Mutating a minibinder against an LRAT domain-containing protein

The target was an LRAT domain-containing protein from Theria.

Target sequence: MSFSSQVSSSTQTMTGAINTIKFFLSEAFLGQQFEAVDMEANKPEPGDLFLYKLLNPVGHWCGAHVGVYCGHGEIIHFEGKRPSRSGLHQFLGSWEGVVCKQGQRALQRSRQLWRVLRRRGGVDHAGLERRVREAMTMDPPTYHPTRYNCVHFALSLLGLDRSSGLEVVDLDPTMD

Starting minibinder, 64 residues: MEALVIRKKRPDGTPYWDVYAITDDATKESEYRFVAEYNADGTAVYLDPSLEPLILLYMSFFRR

Backbone model:
Amino acid sequence: MSFSSQVSSSTQTMTGAINTIKFFLSEAFLGQQFEAVDMEANKPEPGDLFLYKLLNPVGHWCGAHVGVYCGHGEIIHFEGKRPSRSGLHQFLGSWEGVVCKQGQRALQRSRQLWRVLRRRGGVDHAGLERRVREAMTMDPPTYHPTRYNCVHFALSLLGLDRSSGLEVVDLDPTMD
Amino acid sequence: MEALVIRKKRPDGTPYWDVYAITDDATKESEYRFVAEYNADGTAVYLDPSLEPLILLYMSFFRR
Repeated sequence: MSFSSQVSSSTQTMTGAINTIKFFLSEAFLGQQFEAVDMEANKPEPGDLFLYKLLNPVGHWCGAHVGVYCGHGEIIHFEGKRPSRSGLHQFLGSWEGVVCKQGQRALQRSRQLWRVLRRRGGVDHAGLERRVREAMTMDPPTYHPTRYNCVHFALSLLGLDRSSGLEVVDLDPTMD
Repeated sequence: MEALVIRKKRPDGTPYWDVYAITDDATKESEYRFVAEYNADGTAVYLDPSLEPLILLYMSFFRR
């Protein structure tokens, strides 16, 4: 009986993180809504998605983190911050969400850039500016690894959370 | 030089924003130095005047 109970929380975290990679490689997303951008030949534009490798504690690539380029070398992104030391919030499955606006070069020094994606057909710059302002000034949503994470945040800034026909992917690691 | 802006909450629940400058040397770990703090009404509690253009760029979301 004890041998079958070795499912760890790190396994669940890795499964959820892998779903972020699959989402950004999916035909519905990459082939239909976004295209890869060659940064050697192009400059970033407002609305571009910067995808960074998430590494597990061993150093292996296990998922993707995403930020949105908002102009002037700046990336806005959303992270979950575990309540340190107060164990109760860990049991609730909710983490404090943190919205950060940070320089692209500094972020790239601390995180490995995997890919840049650009929305086909362009991005409404005024809408993006409004949603960035709202994200920086309003209370952030609660972070959840599968139900509301950096991916949901990035898509919402681009206006793609519900009204665009691109459904937000449920990244639940234990369900199909 | 780049920066980081983080939205935080005071004990009474009101929001504020801290700005850190990233003093960088591409060959070393980045260091973060506190350079500004803004209240919800857009006024600065503290602002390092030597970095004001950088701070205002990163805080441009207040200016519409």

All structures and mutation effects described here came from computation, and none was measured in an experiment.

The first variant made three mutations in the binder: A3L, W17Y and T43S. A3, in the first strand, paired its backbone with target G103. W17, in the second strand, lay against target M136 and T137 and hydrogen-bonded to the M136 backbone, while loop residue T43 had no consistent contact. The combination was computed to be strongly unfavorable, so the starting design remained the reference, the best design so far. The model could not place the variant reliably. Leucine may have crowded the paired strands, but no single mutation could be blamed.

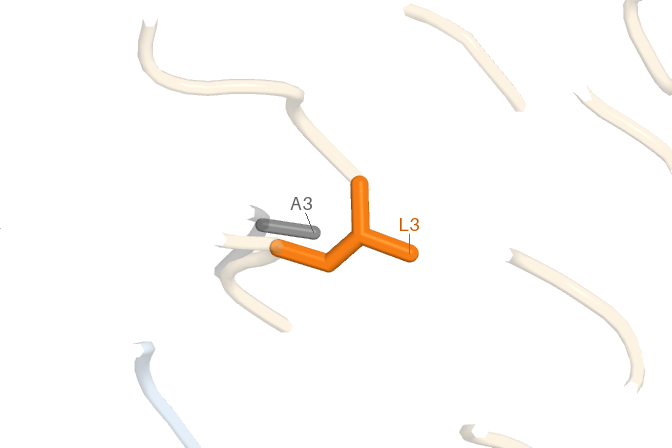
A3L overlaid on the reference pose, with no target residue near enough to draw; close-ups show old side chains in gray, new ones in orange and target residues in blue. Here and below, any dashes link polar atoms that lie close in one sampled model; the description keeps to bonds found in a majority of the models.

R7E, S30W and R64Q came next. Binder R7, in the first strand, formed a salt bridge with target D139. In the binder's loops, S30 hydrogen-bonded to target R109, and R64 sat near the like charge of target R133. By the model, this variant was far less likely to bind. No dependable complex emerged, plausibly because E7 turned attraction to D139 into repulsion, although the bulky tryptophan could also have contributed.

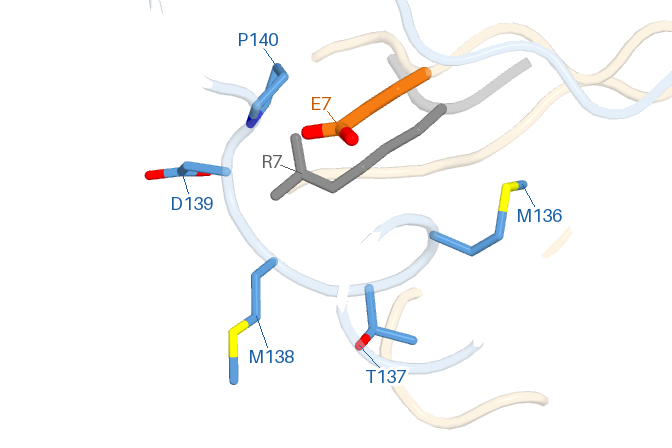
R7E overlaid on the reference pose, beside target residues M136 through P140.

F62L changed a residue in the binder's helix whose ring rested on target T137. The mutation was computed to be favorable and became part of the reference. Leucine only grazed T137, so the contacts did not explain the gain. It may simply have suited the helix better.

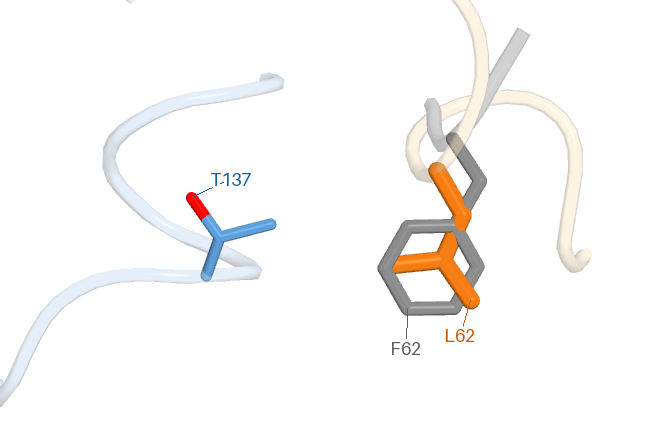
F62L beside target T137.

T23P put proline in a binder loop, where threonine had made a backbone hydrogen bond to target R109. This was computed to be highly unfavorable and was not kept. The binding arrangement became uncertain. Proline restricts the backbone, and the loop may have tolerated that poorly in this particular sequence.

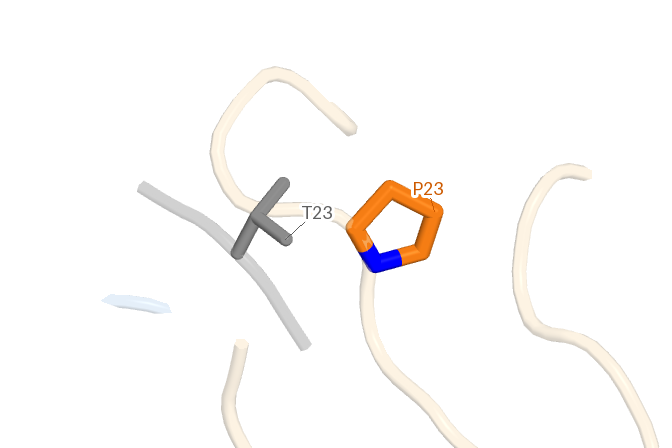
T23P, with no target residue near enough to draw.

In the binder's helix, R63M replaced an arginine that only brushed target R133. The variant was much less likely to bind, by the model, and had no reliable position on the target. So faint a contact could not account for this, though the charge may have mattered to the binder's own helix.

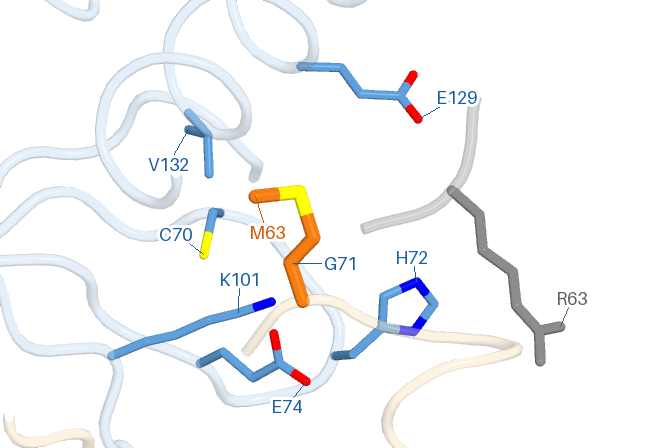
R63M overlaid on the reference pose, with target residues including H72, E74, K101 and E129.

V5A shortened a side chain in the binder's first strand, where valine paired its backbone with target K101 and nestled against target M136. The change was computed to be very unfavorable, leaving no trustworthy complex. Alanine can form the same backbone bonds, so the likely losses were valine's hydrophobic bulk and its preference for strands.

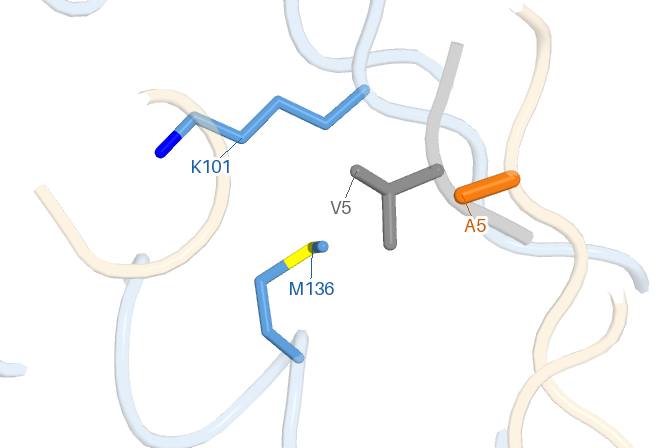
V5A beside target K101 and M136.

Near the start of that strand, E2Y replaced a glutamate with several roles. It lay against target G103 and R105, hydrogen-bonded to the backbone of Q104, R105 and A106, and formed a salt bridge with R105. By the model, binding became far less likely, and the variant could not be placed with confidence. Target Q104 to A106 begin a helix, where exposed backbone NH groups welcome a carboxylate. Tyrosine probably could not cap that helix as glutamate did.

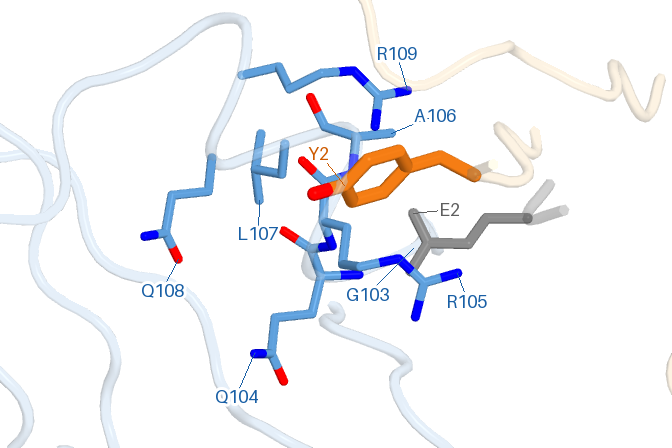
E2Y overlaid on the reference pose, beside target residues G103 through R109.

Another variant combined W17F in the second strand with L57R and R63K in the helix. Binder W17 had covered target M136 and T137 and bonded to the M136 backbone, L57 had leaned on target H72, and R63 had skimmed target R133. Together the mutations were computed to be favorable, and all three entered the reference.

F17 kept the packing without the hydrogen bond, R57 formed a salt bridge with target E74, and the K63 backbone bonded to target R133. Elsewhere, binder D24 gained a salt bridge to target R109, and binder Y58 met target K101. The binder also lost the salt bridge from E2, the packing from V5 and the backbone bond from T23. The new charge pair with E74 may have helped, but its effect was not isolated.

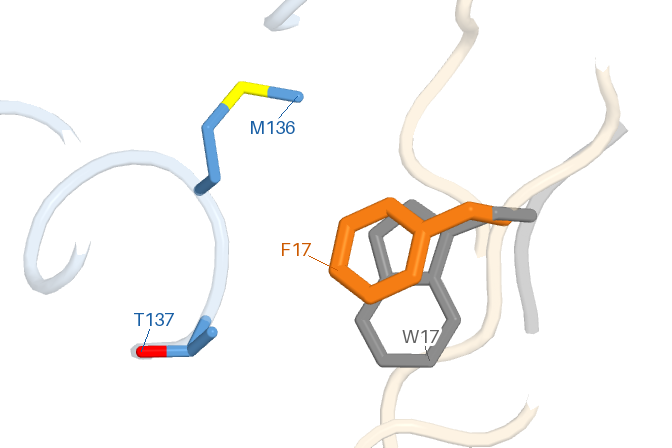
W17F beside target M136 and T137.

E2S, D24Q and L62D were then made together. Binder E2 capped the target helix at Q104 to A106, loop residue D24 paired with the charge of target R109, and the L62 backbone bonded to target R133. The result was much less likely to bind, by the model, and gave no convincing complex. Removing two interacting carboxylates was one plausible cause, and placing aspartate in a helix was another.

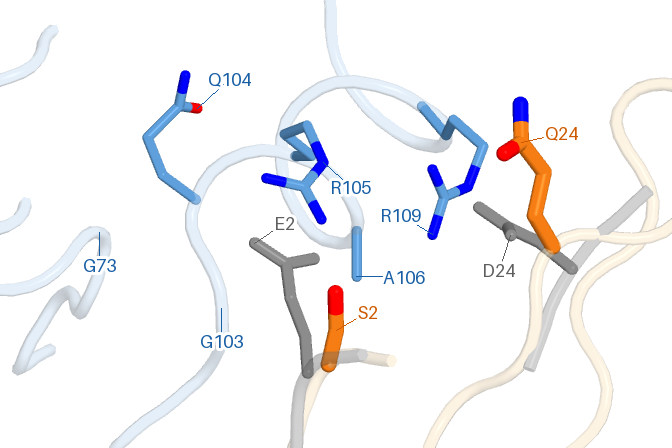
E2S and D24Q overlaid on the reference pose, with target residues including Q104, R105, A106 and R109.

T23P was tried again on the current reference, in which T23 had no consistent target contact. Here it was computed to be favorable, and it was carried forward. The backbones of binder P23, D24 and A26 all hydrogen-bonded to target R109, and binder V5 again met target M136. In exchange, R109 lost its salt bridge with binder D24 and its hydrogen bond with S30, while binder Y58 stopped packing against target K101. Proline may have held the loop in a shape that offered backbone carbonyls to the arginine. Its opposite effect earlier suggested that this depended on the rest of the sequence.

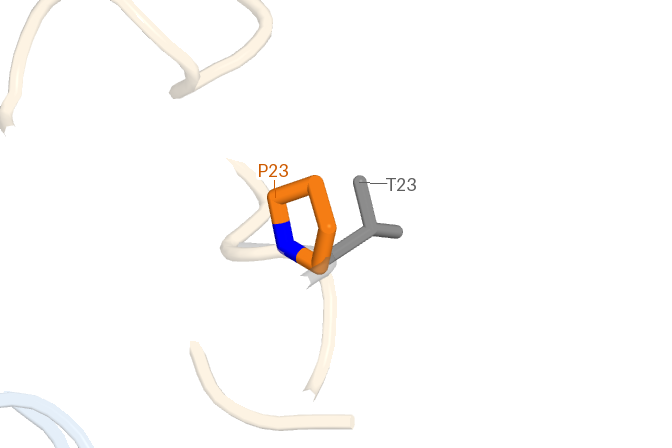
The T23P site, with no target residue close enough to be shown.

I22R introduced a charge in the binder's second strand, where isoleucine rested on target A106. The mutation was computed to be strongly unfavorable. R22 ended up near the positive charge of target R109. Binder E2 formed a salt bridge with R109 but lost its contact with target G103 and its bonds to the Q104 and R105 backbone. Repulsion and a disrupted helix cap probably outweighed new packing of binder V5 and P15 against target K101 and T137, respectively.

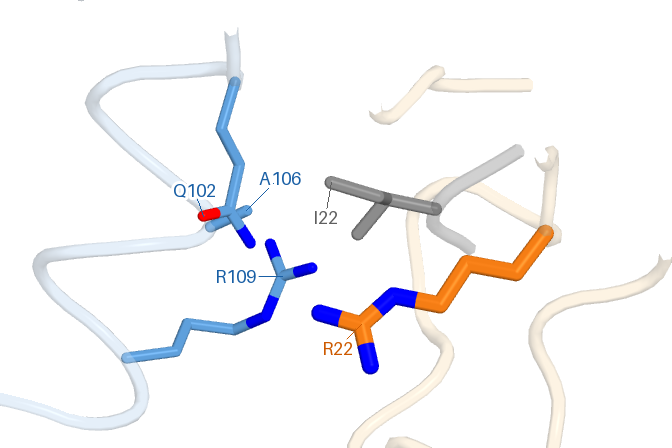
I22R beside target Q102, A106 and R109.

The next variant carried E2I, I6V and R57Y. Binder E2 supplied the helix cap, I6 in the same strand lightly touched target V98 to C100, and R57 by now only grazed target E74. By the model, this design was far less likely to bind. Its placement was unreliable, and although the mutations could not be separated, isoleucine's inability to cap a helix fitted the other results at position 2.

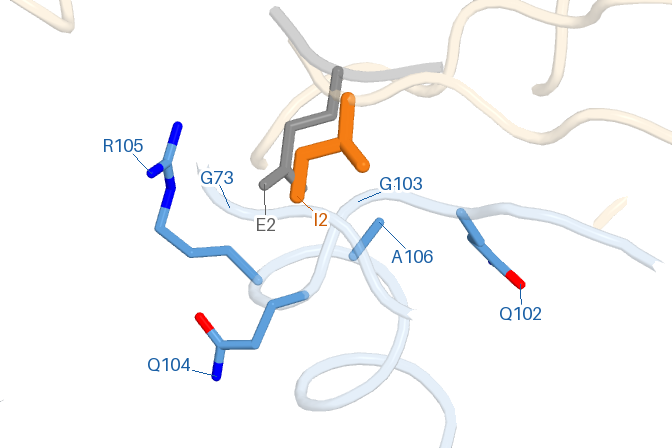
E2I overlaid on the reference pose, beside target G73 and Q102 through A106.

L4G, I6V and K9Q all fell in the binder's first strand. L4 lay against target C100 and Q102, I6 skimmed target V98 to C100, and K9 formed a salt bridge with target D139. The set was computed to be roughly neutral, and the reference stayed as it was. All three new residues made only glancing contacts, while binder R7 gained packing against target P140 and binder E29 a salt bridge to target R111. Either those gains compensated, or the original side chains had contributed little.

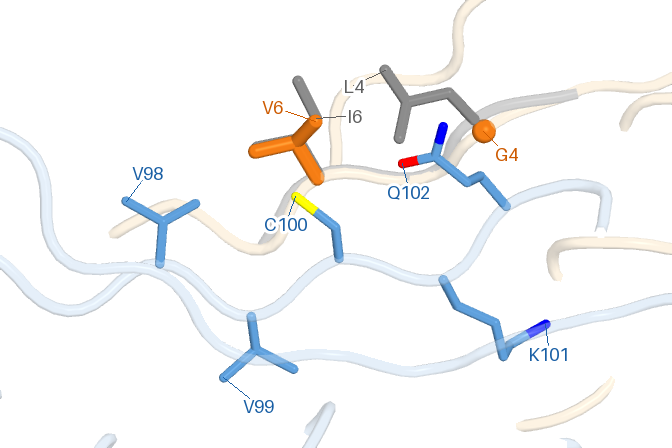
L4G and I6V beside target residues V98 through Q102.

F61Y added a hydroxyl to a ring on the binder's helix that sat against target K101, M136 and T137. The variant was about as likely to bind as the reference, by the model, and was not adopted. Y61 kept K101 and M136 but lost T137, and the backbones of binder Y61 and L62 bonded to target R133. Retaining the aromatic ring probably preserved most of the useful packing.

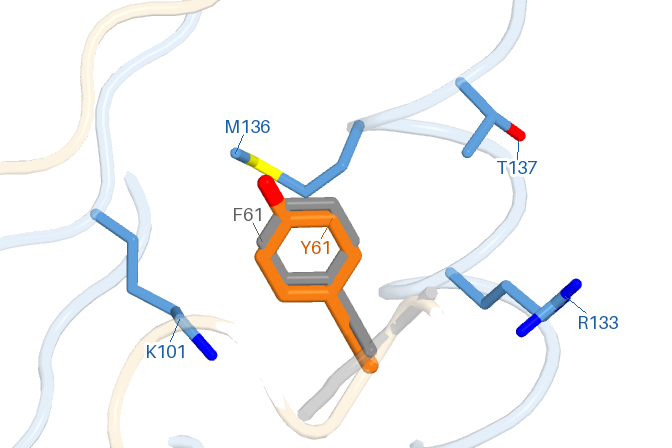
F61Y beside target K101, R133, M136 and T137.

D25I, Y58R and R64Y changed two loop positions and one in the helix. Binder D25 scarcely reached target R109, and R64 had no regular partner. Y58 lay across target E74, Q102 and G103, with a backbone bond to K101. This combination was computed to be unfavorable. R58 kept that bond, formed a salt bridge with E74 and bonded to the backbone of target H72, but no longer covered Q102 and G103. Binder I25 and Y64 made only marginal contacts. The new polar interactions may not have repaid the lost ring packing, though the loop mutations could have shared the blame.

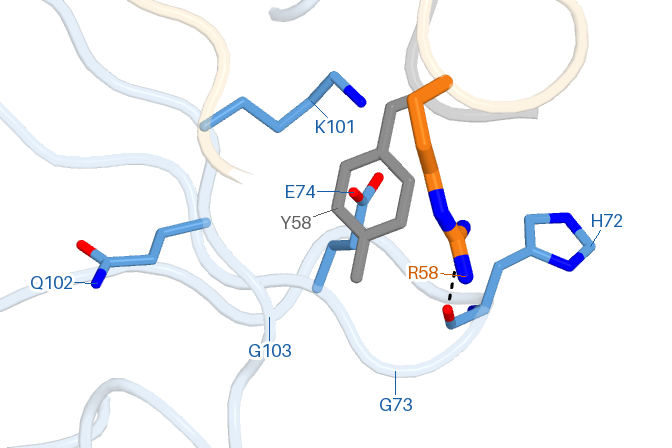
Y58R beside target H72 through E74 and K101 through G103.

E2D, K9R and I22F each preserved a side chain's general character. Binder E2 capped the target helix, K9 paired with target D139, and I22 touched target A106. By the model, the variant was less likely to bind. Of the capping bonds, D2 retained only the one to A106. R9 kept the salt bridge, and F22 reached both A106 and target R109. Binder E29 also gained a salt bridge to target R111, and Y58 a bond to the backbone of target G103. A reasonable inference was that aspartate was too short to complete the cap, although it was not tested alone.

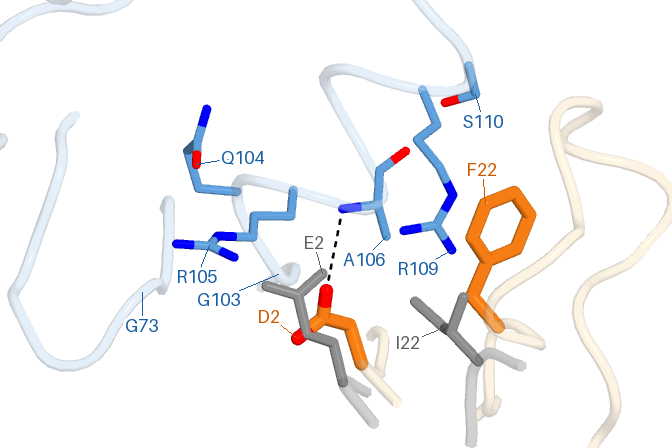
E2D and I22F with target residues including Q104, R105, A106 and R109.

The best design overall carried W17F, T23P, L57R, F62L and R63K. By the model, it was far more likely to bind than the starting design, and its interface was predicted with confidence.

Final sequence: MEALVIRKKRPDGTPYFDVYAIPDDATKESEYRFVAEYNADGTAVYLDPSLEPLILRYMSFLKR

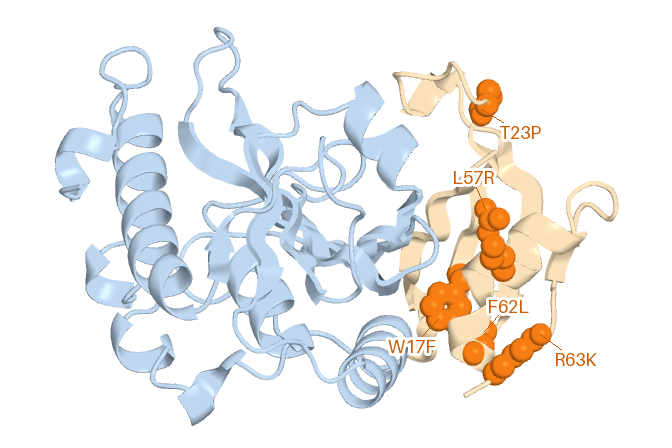
The whole final complex, with the target in pale blue, the binder in pale orange and side chains that differ from the start as orange spheres.

For this target, the predictions favored a binder strand pairing with the target backbone at V99, K101 and G103. Along that strand, they preferred glutamate at position 2 to cap the target helix and valine at position 5 against target M136. Arginine at position 7, facing target D139, also appeared useful, though it was never changed alone. Binder positions 4, 6 and 9 seemed more forgiving.

Around the strand, the predictions favored aromatic rings at binder positions 17 and 61 against target M136 and T137, tyrosine at 58 over target Q102 and G103, and a hydrophobic residue such as isoleucine at 22 beside target A106. They also favored a loop offering its backbone to target R109, with proline at 23 helping only once W17F, L57R and R63K were present. In the binder's helix, leucine was preferred to phenylalanine at 62, and a positive residue to methionine at 63. The changes they argued against were replacing binder E2, shrinking V5, putting a positive charge at 22 near target R109 and, less certainly, putting a negative one at 7 near target D139.